Mutating a minibinder against a hemerythrin-like domain-containing protein

The target is a hemerythrin-like domain-containing protein: MTERETTRLIAWATELRRAHVRLRQALAVVRDGLHGGQQDPLLGRELLLYCHGFCTALDRHHQGEDRRLFPAIEAAYPDLAPVLRRLEQDHTMIANLLDGLRTASASTSDAEELEQHLDGIAAIMESHFRYEERQLLTVLETLQLDAAVAEVLGPL

The starting binder is: GPRAALGGAQQLYGALRGRLTRDHQEEVEAFLAQYERVVERYESDPEHAEALQEKLDAAIVLLNIFISDVLGIPYEDIKAEFERLAQ

In silico complex, binder last:
Amino acid sequence: MTERETTRLIAWATELRRAHVRLRQALAVVRDGLHGGQQDPLLGRELLLYCHGFCTALDRHHQGEDRRLFPAIEAAYPDLAPVLRRLEQDHTMIANLLDGLRTASASTSDAEELEQHLDGIAAIMESHFRYEERQLLTVLETLQLDAAVAEVLGPL
Amino acid sequence: GPRAALGGAQQLYGALRGRLTRDHQEEVEAFLAQYERVVERYESDPEHAEALQEKLDAAIVLLNIFISDVLGIPYEDIKAEFERLAQ
């Protein structure tokens, strides 16, 4: 974040798409760790690290949206309030799913249980990302928000 | 690139390992060993290099978040130190 961060215009549509791609890849890292541990338990020792990091990254992404991105959108486009409220409800549901994954991974539950958590999170996250992009990418093309990308969209 | 990121992560861990619990040390060491194996694949498999690099980049962020949270150090401080060490 060098020259782009020092300009007055951040391409929020591009940054949102990029964050979502990176979050999908982070989830893939967690799932690869689970699959390695199923084949050889010693190969899956890093799974707690991956689950912890992913849950935090996705939570921070949604927290930045709730605290910085959505208020800026609502100020410029008040008629999107119902869309933003739905997205915030999705964030709460996803946070609850992430708490479940965090708990299961800390208890060293069996791999099938962890896979079920990850499958559910993957499906809901994908549906949520697609809805968010459909509703918001056009307005994000011109949104004026002077904030660091990481503060608004999280560490990924 | 990914080789430089591995070096940065190894140096960051070396500086901070005395502050980690034994269990956390084992988790980070397992991460670093697996990360290095994927770096070797990245270097030897140009057909898949882009996908491997994306996976490796995501994994570094997950590591830095983990270290930040278990030590109670702000993420931006961990990220900045990692980036200094990885150049």

All structures and effects on binding described here are computed by a structure prediction model, so they are plausible estimates rather than measurements.

The first design makes the mutation F31L in the binder's second helix, where phenylalanine rests against target L49 and Y50. Predicted affinity falls sharply, and the starting binder remains the reference, the best design so far. Leucine reaches the same residues, but binder A30 loses contact with target R45, and binder V61 with target P155. The broad aromatic ring probably seats the helix in a way the smaller leucine cannot.

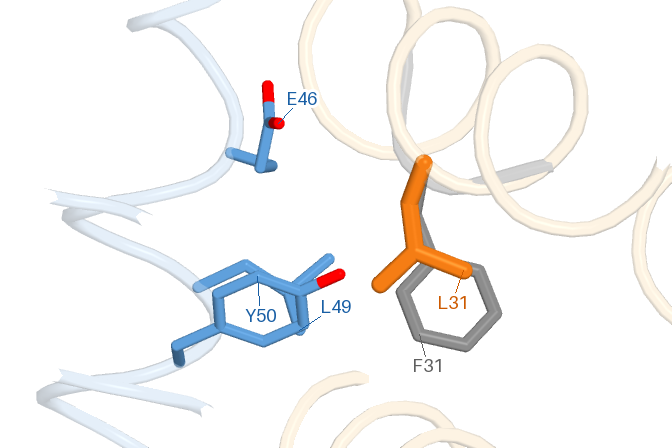
F31L beside target E46, L49 and Y50, with the old side chain in gray, the new one in orange and target residues in blue. Only one of the repeated predictions is pictured each time, with dashes for its possible hydrogen bonds; the text follows the consensus of the predictions, so the two can differ.

E27Q changes a glutamate, one turn earlier in that helix, that touches target L48. The result is a large predicted gain, and this design becomes the reference. Glutamine lies against target R45 as well as L48 and hydrogen bonds to the backbone of L49. A neutral side chain is likely easier to bury beside these leucines than a charged one.

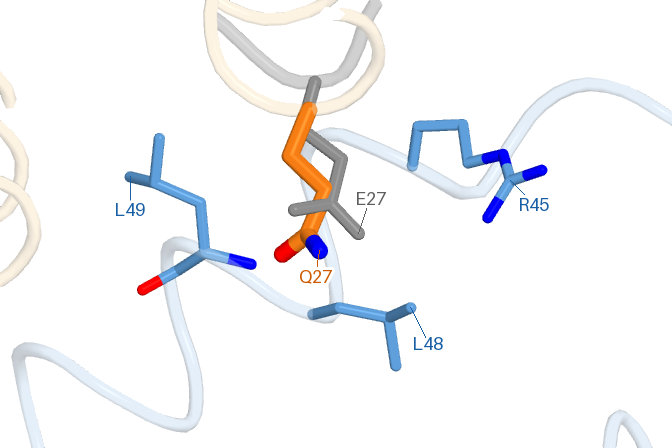
E27Q with target R45, L48 and L49.

In the binder's third helix, L62A shortens a leucine nestled among target A26, V29, Y50, G53 and F54. The modelled interface deteriorates badly. Alanine reaches only Y50, and the surroundings shift, with binder Q27 losing its hold on target L48 and L49. A methyl group presumably leaves this hydrophobic pocket mostly empty.

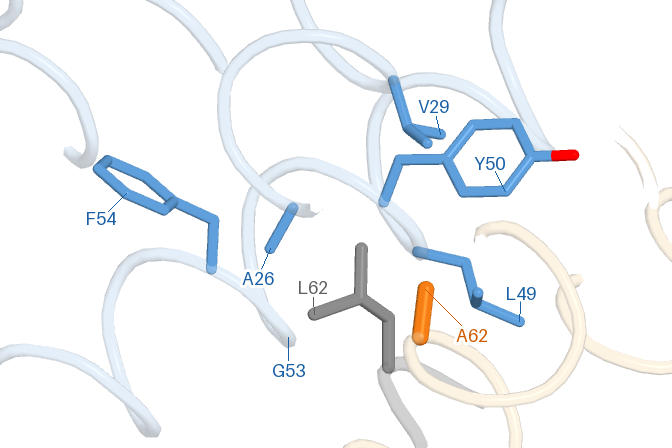
L62A among target A26, V29, L49, Y50, G53 and F54.

L62P replaces the same pocket-filling leucine with proline. The predicted loss is large. Like alanine, proline touches only target Y50, and binder Q27 again parts from target L48 and L49. The shared pattern points to the unfilled pocket, although proline, which lacks a backbone amide hydrogen, may also strain the helix.

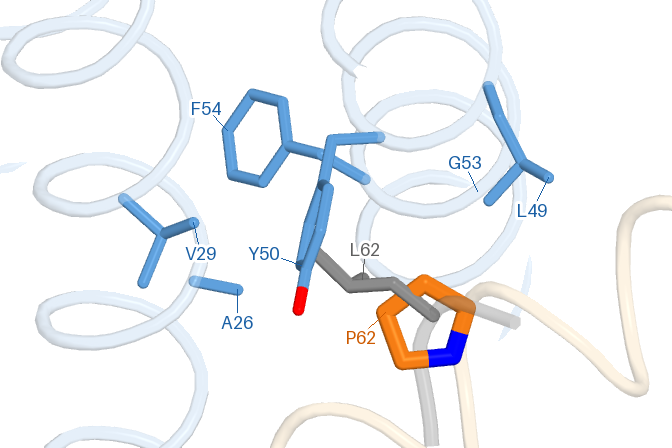
L62P among target A26, V29, L49, Y50, G53 and F54.

E54R reverses the charge of a third-helix glutamate that, in the reference, only grazes target Q25. Predicted affinity is about the same, so the mutation is not kept. Arginine makes fuller contact with Q25, but this peripheral position seems indifferent to the sign of the charge.

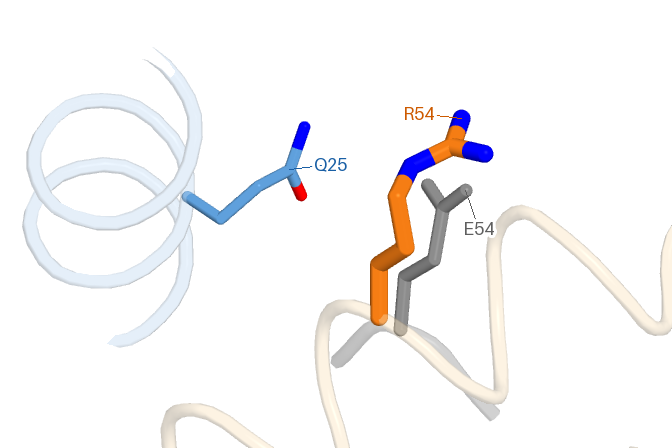
E54R next to target Q25.

Y75A removes an aromatic ring in the binder's fourth helix that leans on P155 in a target loop. The modelled interaction is essentially unchanged, and tyrosine stays. Alanine hardly reaches target R60 and P155, while binder I65 gains contact with target L156 and binder D69 with target T56. These adjustments may offset the missing ring, or the ring may contribute little in this design.

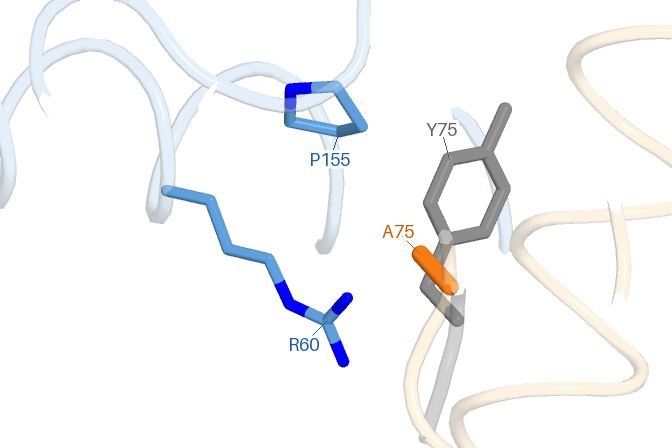
Y75A near target R60 and P155.

Q27K puts lysine in place of the glutamine that contacts target R45 and L48 and bonds to the L49 backbone. The modelled interaction gets much weaker. Lysine retains only the L48 contact, and binder D69 loses its hydrogen bond to target T56. Repulsion from R45 may contribute, but glutamate also fares poorly here, which suggests that either charge is unwelcome.

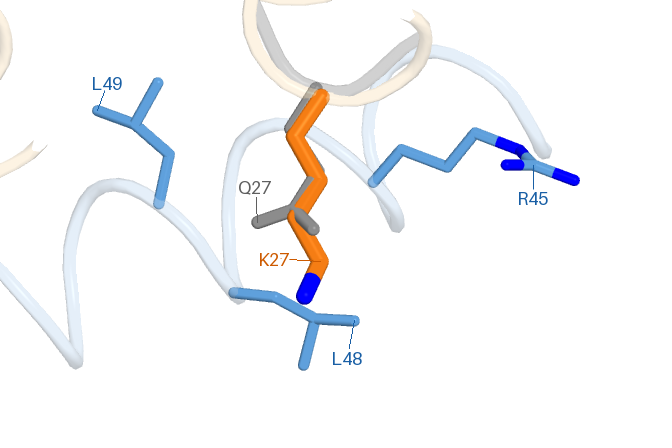
Q27K with target R45, L48 and L49.

A59I enlarges a third-helix alanine that just brushes target V29. Predicted affinity falls, so alanine is retained. Isoleucine does press against target V29 and Y50, but the salt bridges from binder E26 to target R45 and from binder K55 to target D32 disappear, as does the contact of binder Q27 with R45. Its bulk, branching close to the backbone, may nudge the helices out of position.

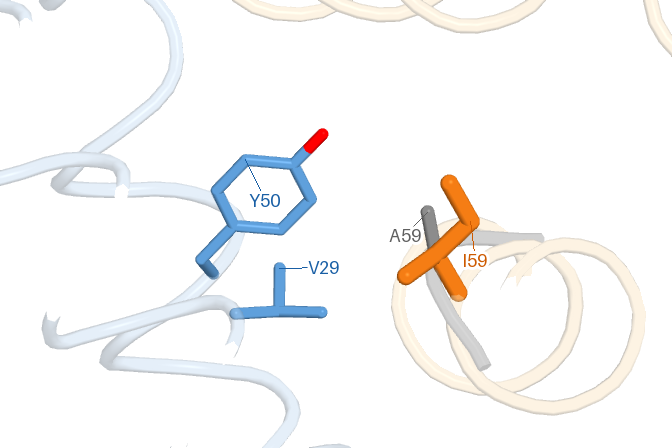
A59I beside target V29 and Y50.

Q34R lengthens a second-helix residue that has only a glancing contact with target Y50. There is no clear predicted gain or loss, and the reference stands. Arginine meets target D32, L43 and E46, hydrogen bonding to the D32 backbone and forming a salt bridge with E46. The cost of immobilizing a flexible side chain and stripping away its water may cancel these additions.

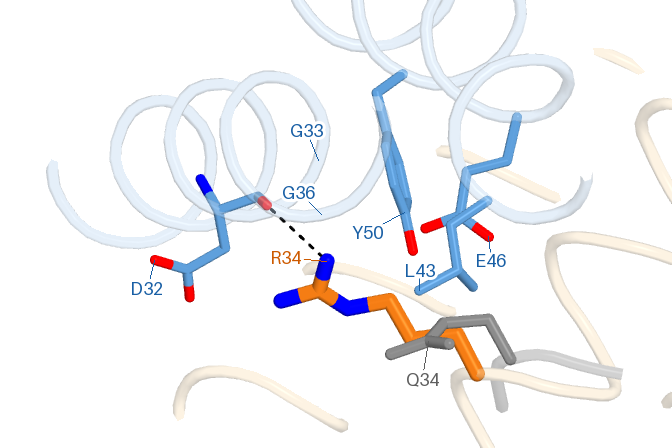
Q34R with target D32, G33, G36, L43, E46 and Y50.

D69T alters a third-helix aspartate that hydrogen bonds to target H52 and T56 and forms a salt bridge with target R60. A large predicted loss follows. Threonine still touches and bonds to H52, but the links to T56 and R60 are gone. The carboxylate appears to tie this polar patch together in a way that a neutral hydroxyl cannot.

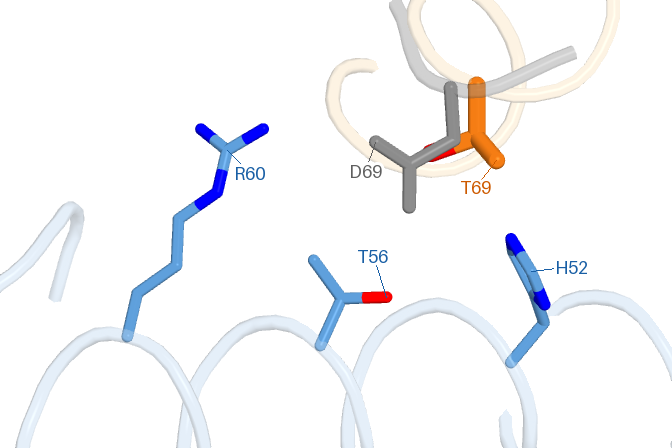
D69T facing target H52, T56 and R60.

I65V trims a methyl group from a third-helix residue lying across target G53, T56, A57 and P155. The modelled interface improves, and the new reference carries both E27Q and I65V. Valine keeps the same partners. Elsewhere, binder S68 gains a hydrogen bond to target R60 and binder Q34 engages target E46 and Y50, although binder D69 loses its bond to T56. The smaller side chain may let the helix settle more comfortably against the target.

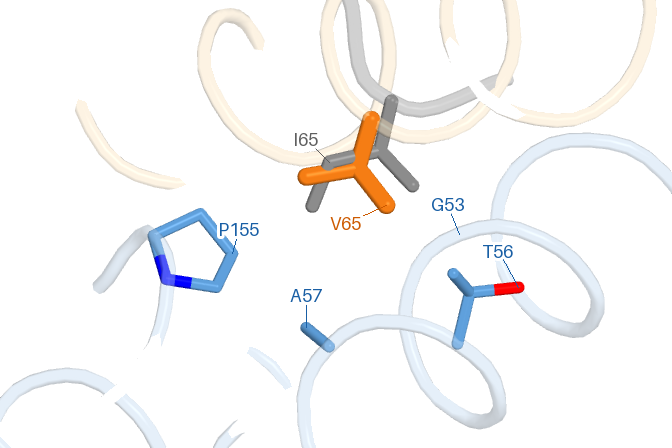
I65V against target G53, T56, A57 and P155.

The next design combines A59M and V61F in the third helix. In the reference, binder A59 skims target V29 and Y50, while binder V61 touches target L156. Predicted affinity rises, and both mutations join the reference. Methionine rests on V29, and phenylalanine spreads across target R22, A26, A57, P155 and L156. Binder Y75 and K79 now hydrogen bond to the L156 backbone, while binder Q34 gives up its bond to Y50. The ring plausibly fills space between the target's helices and its terminal loop, and unbranched methionine may fit where isoleucine does not, but neither mutation is tested alone, so neither can be given the credit.

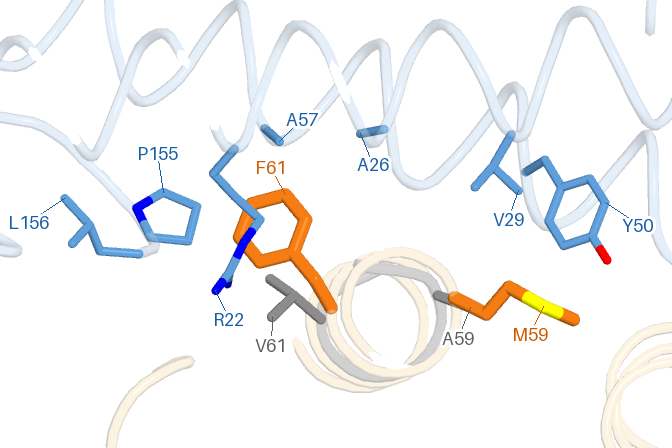
A59M and V61F with target R22, A26, V29, Y50, A57, P155 and L156.

Q27L and D77E also come as a pair. Binder Q27 touches target R45 and L48 and bonds to the L49 backbone, whereas binder D77, in the fourth helix, has no consistent target partner. Predicted affinity holds about level, and neither mutation is carried forward. Leucine trades the hydrogen bond for nonpolar contact with L49 while keeping R45 and L48, and binder E77 likewise finds no lasting contact. Unless the mutations offset each other, being uncharged seems to matter more at position 27 than making the hydrogen bond.

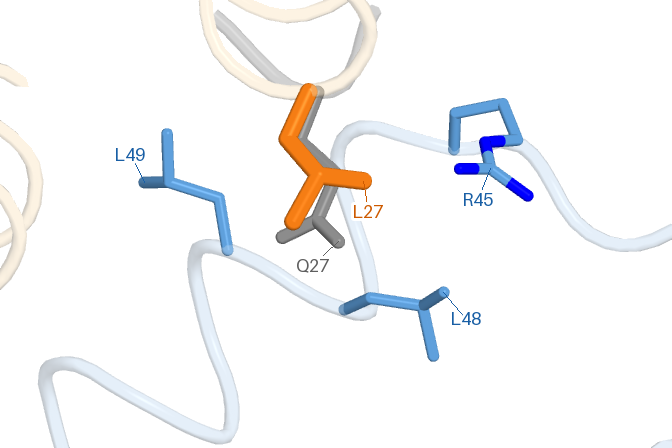
Q27L with target R45, L48 and L49.

F61Y adds a hydroxyl to the binder ring that sits among target R22, A26, A57, P155 and L156. The modelled interaction is about as strong as before, so phenylalanine stays. Tyrosine preserves those contacts and hydrogen bonds to the P155 backbone, while binder D69 loses its packing against target H52. The new bond may merely repay the cost of taking the hydroxyl out of water.

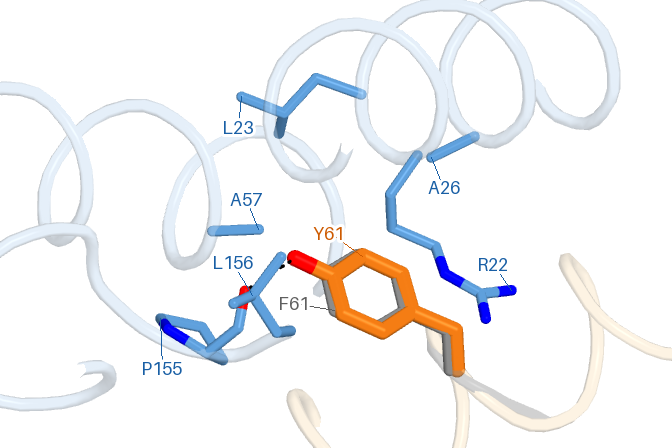
F61Y among target R22, L23, A26, A57, P155 and L156.

Another design joins A30R in the second helix with F66L in the third. Binder A30 sits against target R45 and E46, and binder F66 against target L49 and H52. The modelled interface neither improves nor deteriorates appreciably, and the reference is unchanged. Arginine keeps the R45 contact and forms a salt bridge with E46, and leucine retains the phenylalanine's partners. However, binder Q27 loses its bond to the L49 backbone, and binder D69 its packing against H52. Each mutation could be neutral, or a gain from one could hide a loss from the other.

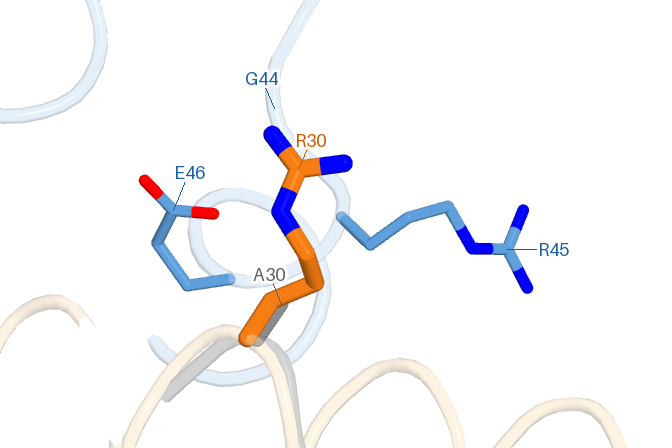
A30R beside target G44, R45 and E46.

D23E extends a second-helix aspartate that forms a salt bridge with target R45. Predicted affinity scarcely moves, and aspartate is kept. Glutamate makes no persistent contact with the target, and the bond from binder Q27 to the target L49 backbone also disappears. The salt bridge is probably dispensable, perhaps because binder E26 also pairs with R45.

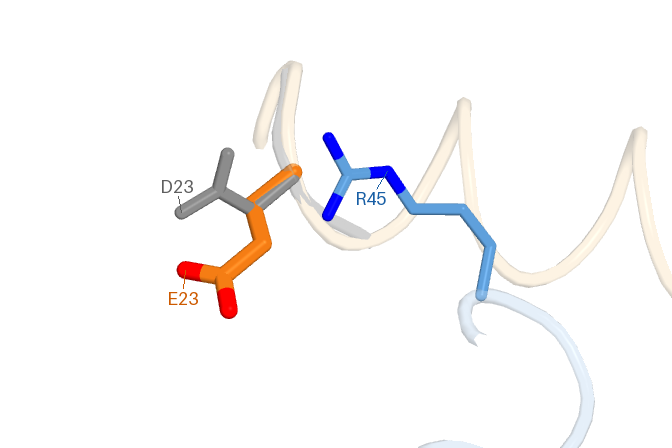
D23E near target R45.

The best design overall carries E27Q, A59M, V61F and I65V. Its interface is modelled with confidence, and it shows a large predicted gain over the starting binder.

Its sequence is: GPRAALGGAQQLYGALRGRLTRDHQEQVEAFLAQYERVVERYESDPEHAEALQEKLDAMIFLLNVFISDVLGIPYEDIKAEFERLAQ

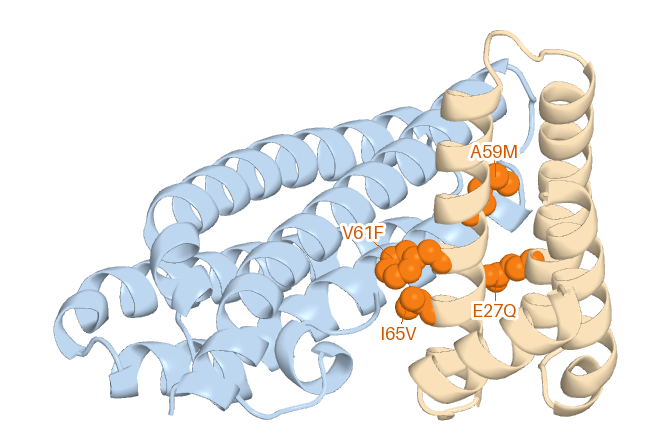
The whole final complex, with the target in pale blue, the binder in pale orange and the side chains that differ from the start as orange spheres.

Against this target, the predictions favor a closely fitted hydrophobic center on the binder's second and third helices. Binder L62 should fill the pocket formed by target A26, V29, Y50, G53 and F54, and binder F31 should keep its ring against target L49 and Y50. Valine is preferred to isoleucine at binder position 65, opposite target G53 and A57. An aromatic ring at binder position 61, reaching target P155 and L156, is favored in combination with methionine at 59. Around this center, the predictions favor aspartate at binder position 69, facing target H52 and R60, and an uncharged residue at binder position 27, beside target L48 and L49.

The binder changes to avoid, by these predictions, are alanine or proline at 62, leucine at 31, either charge at 27, isoleucine at 59 and threonine at 69. Extra salt bridges and hydrogen bonds at the rim bring no clear predicted gain, so the fit of the central side chains deserves attention first.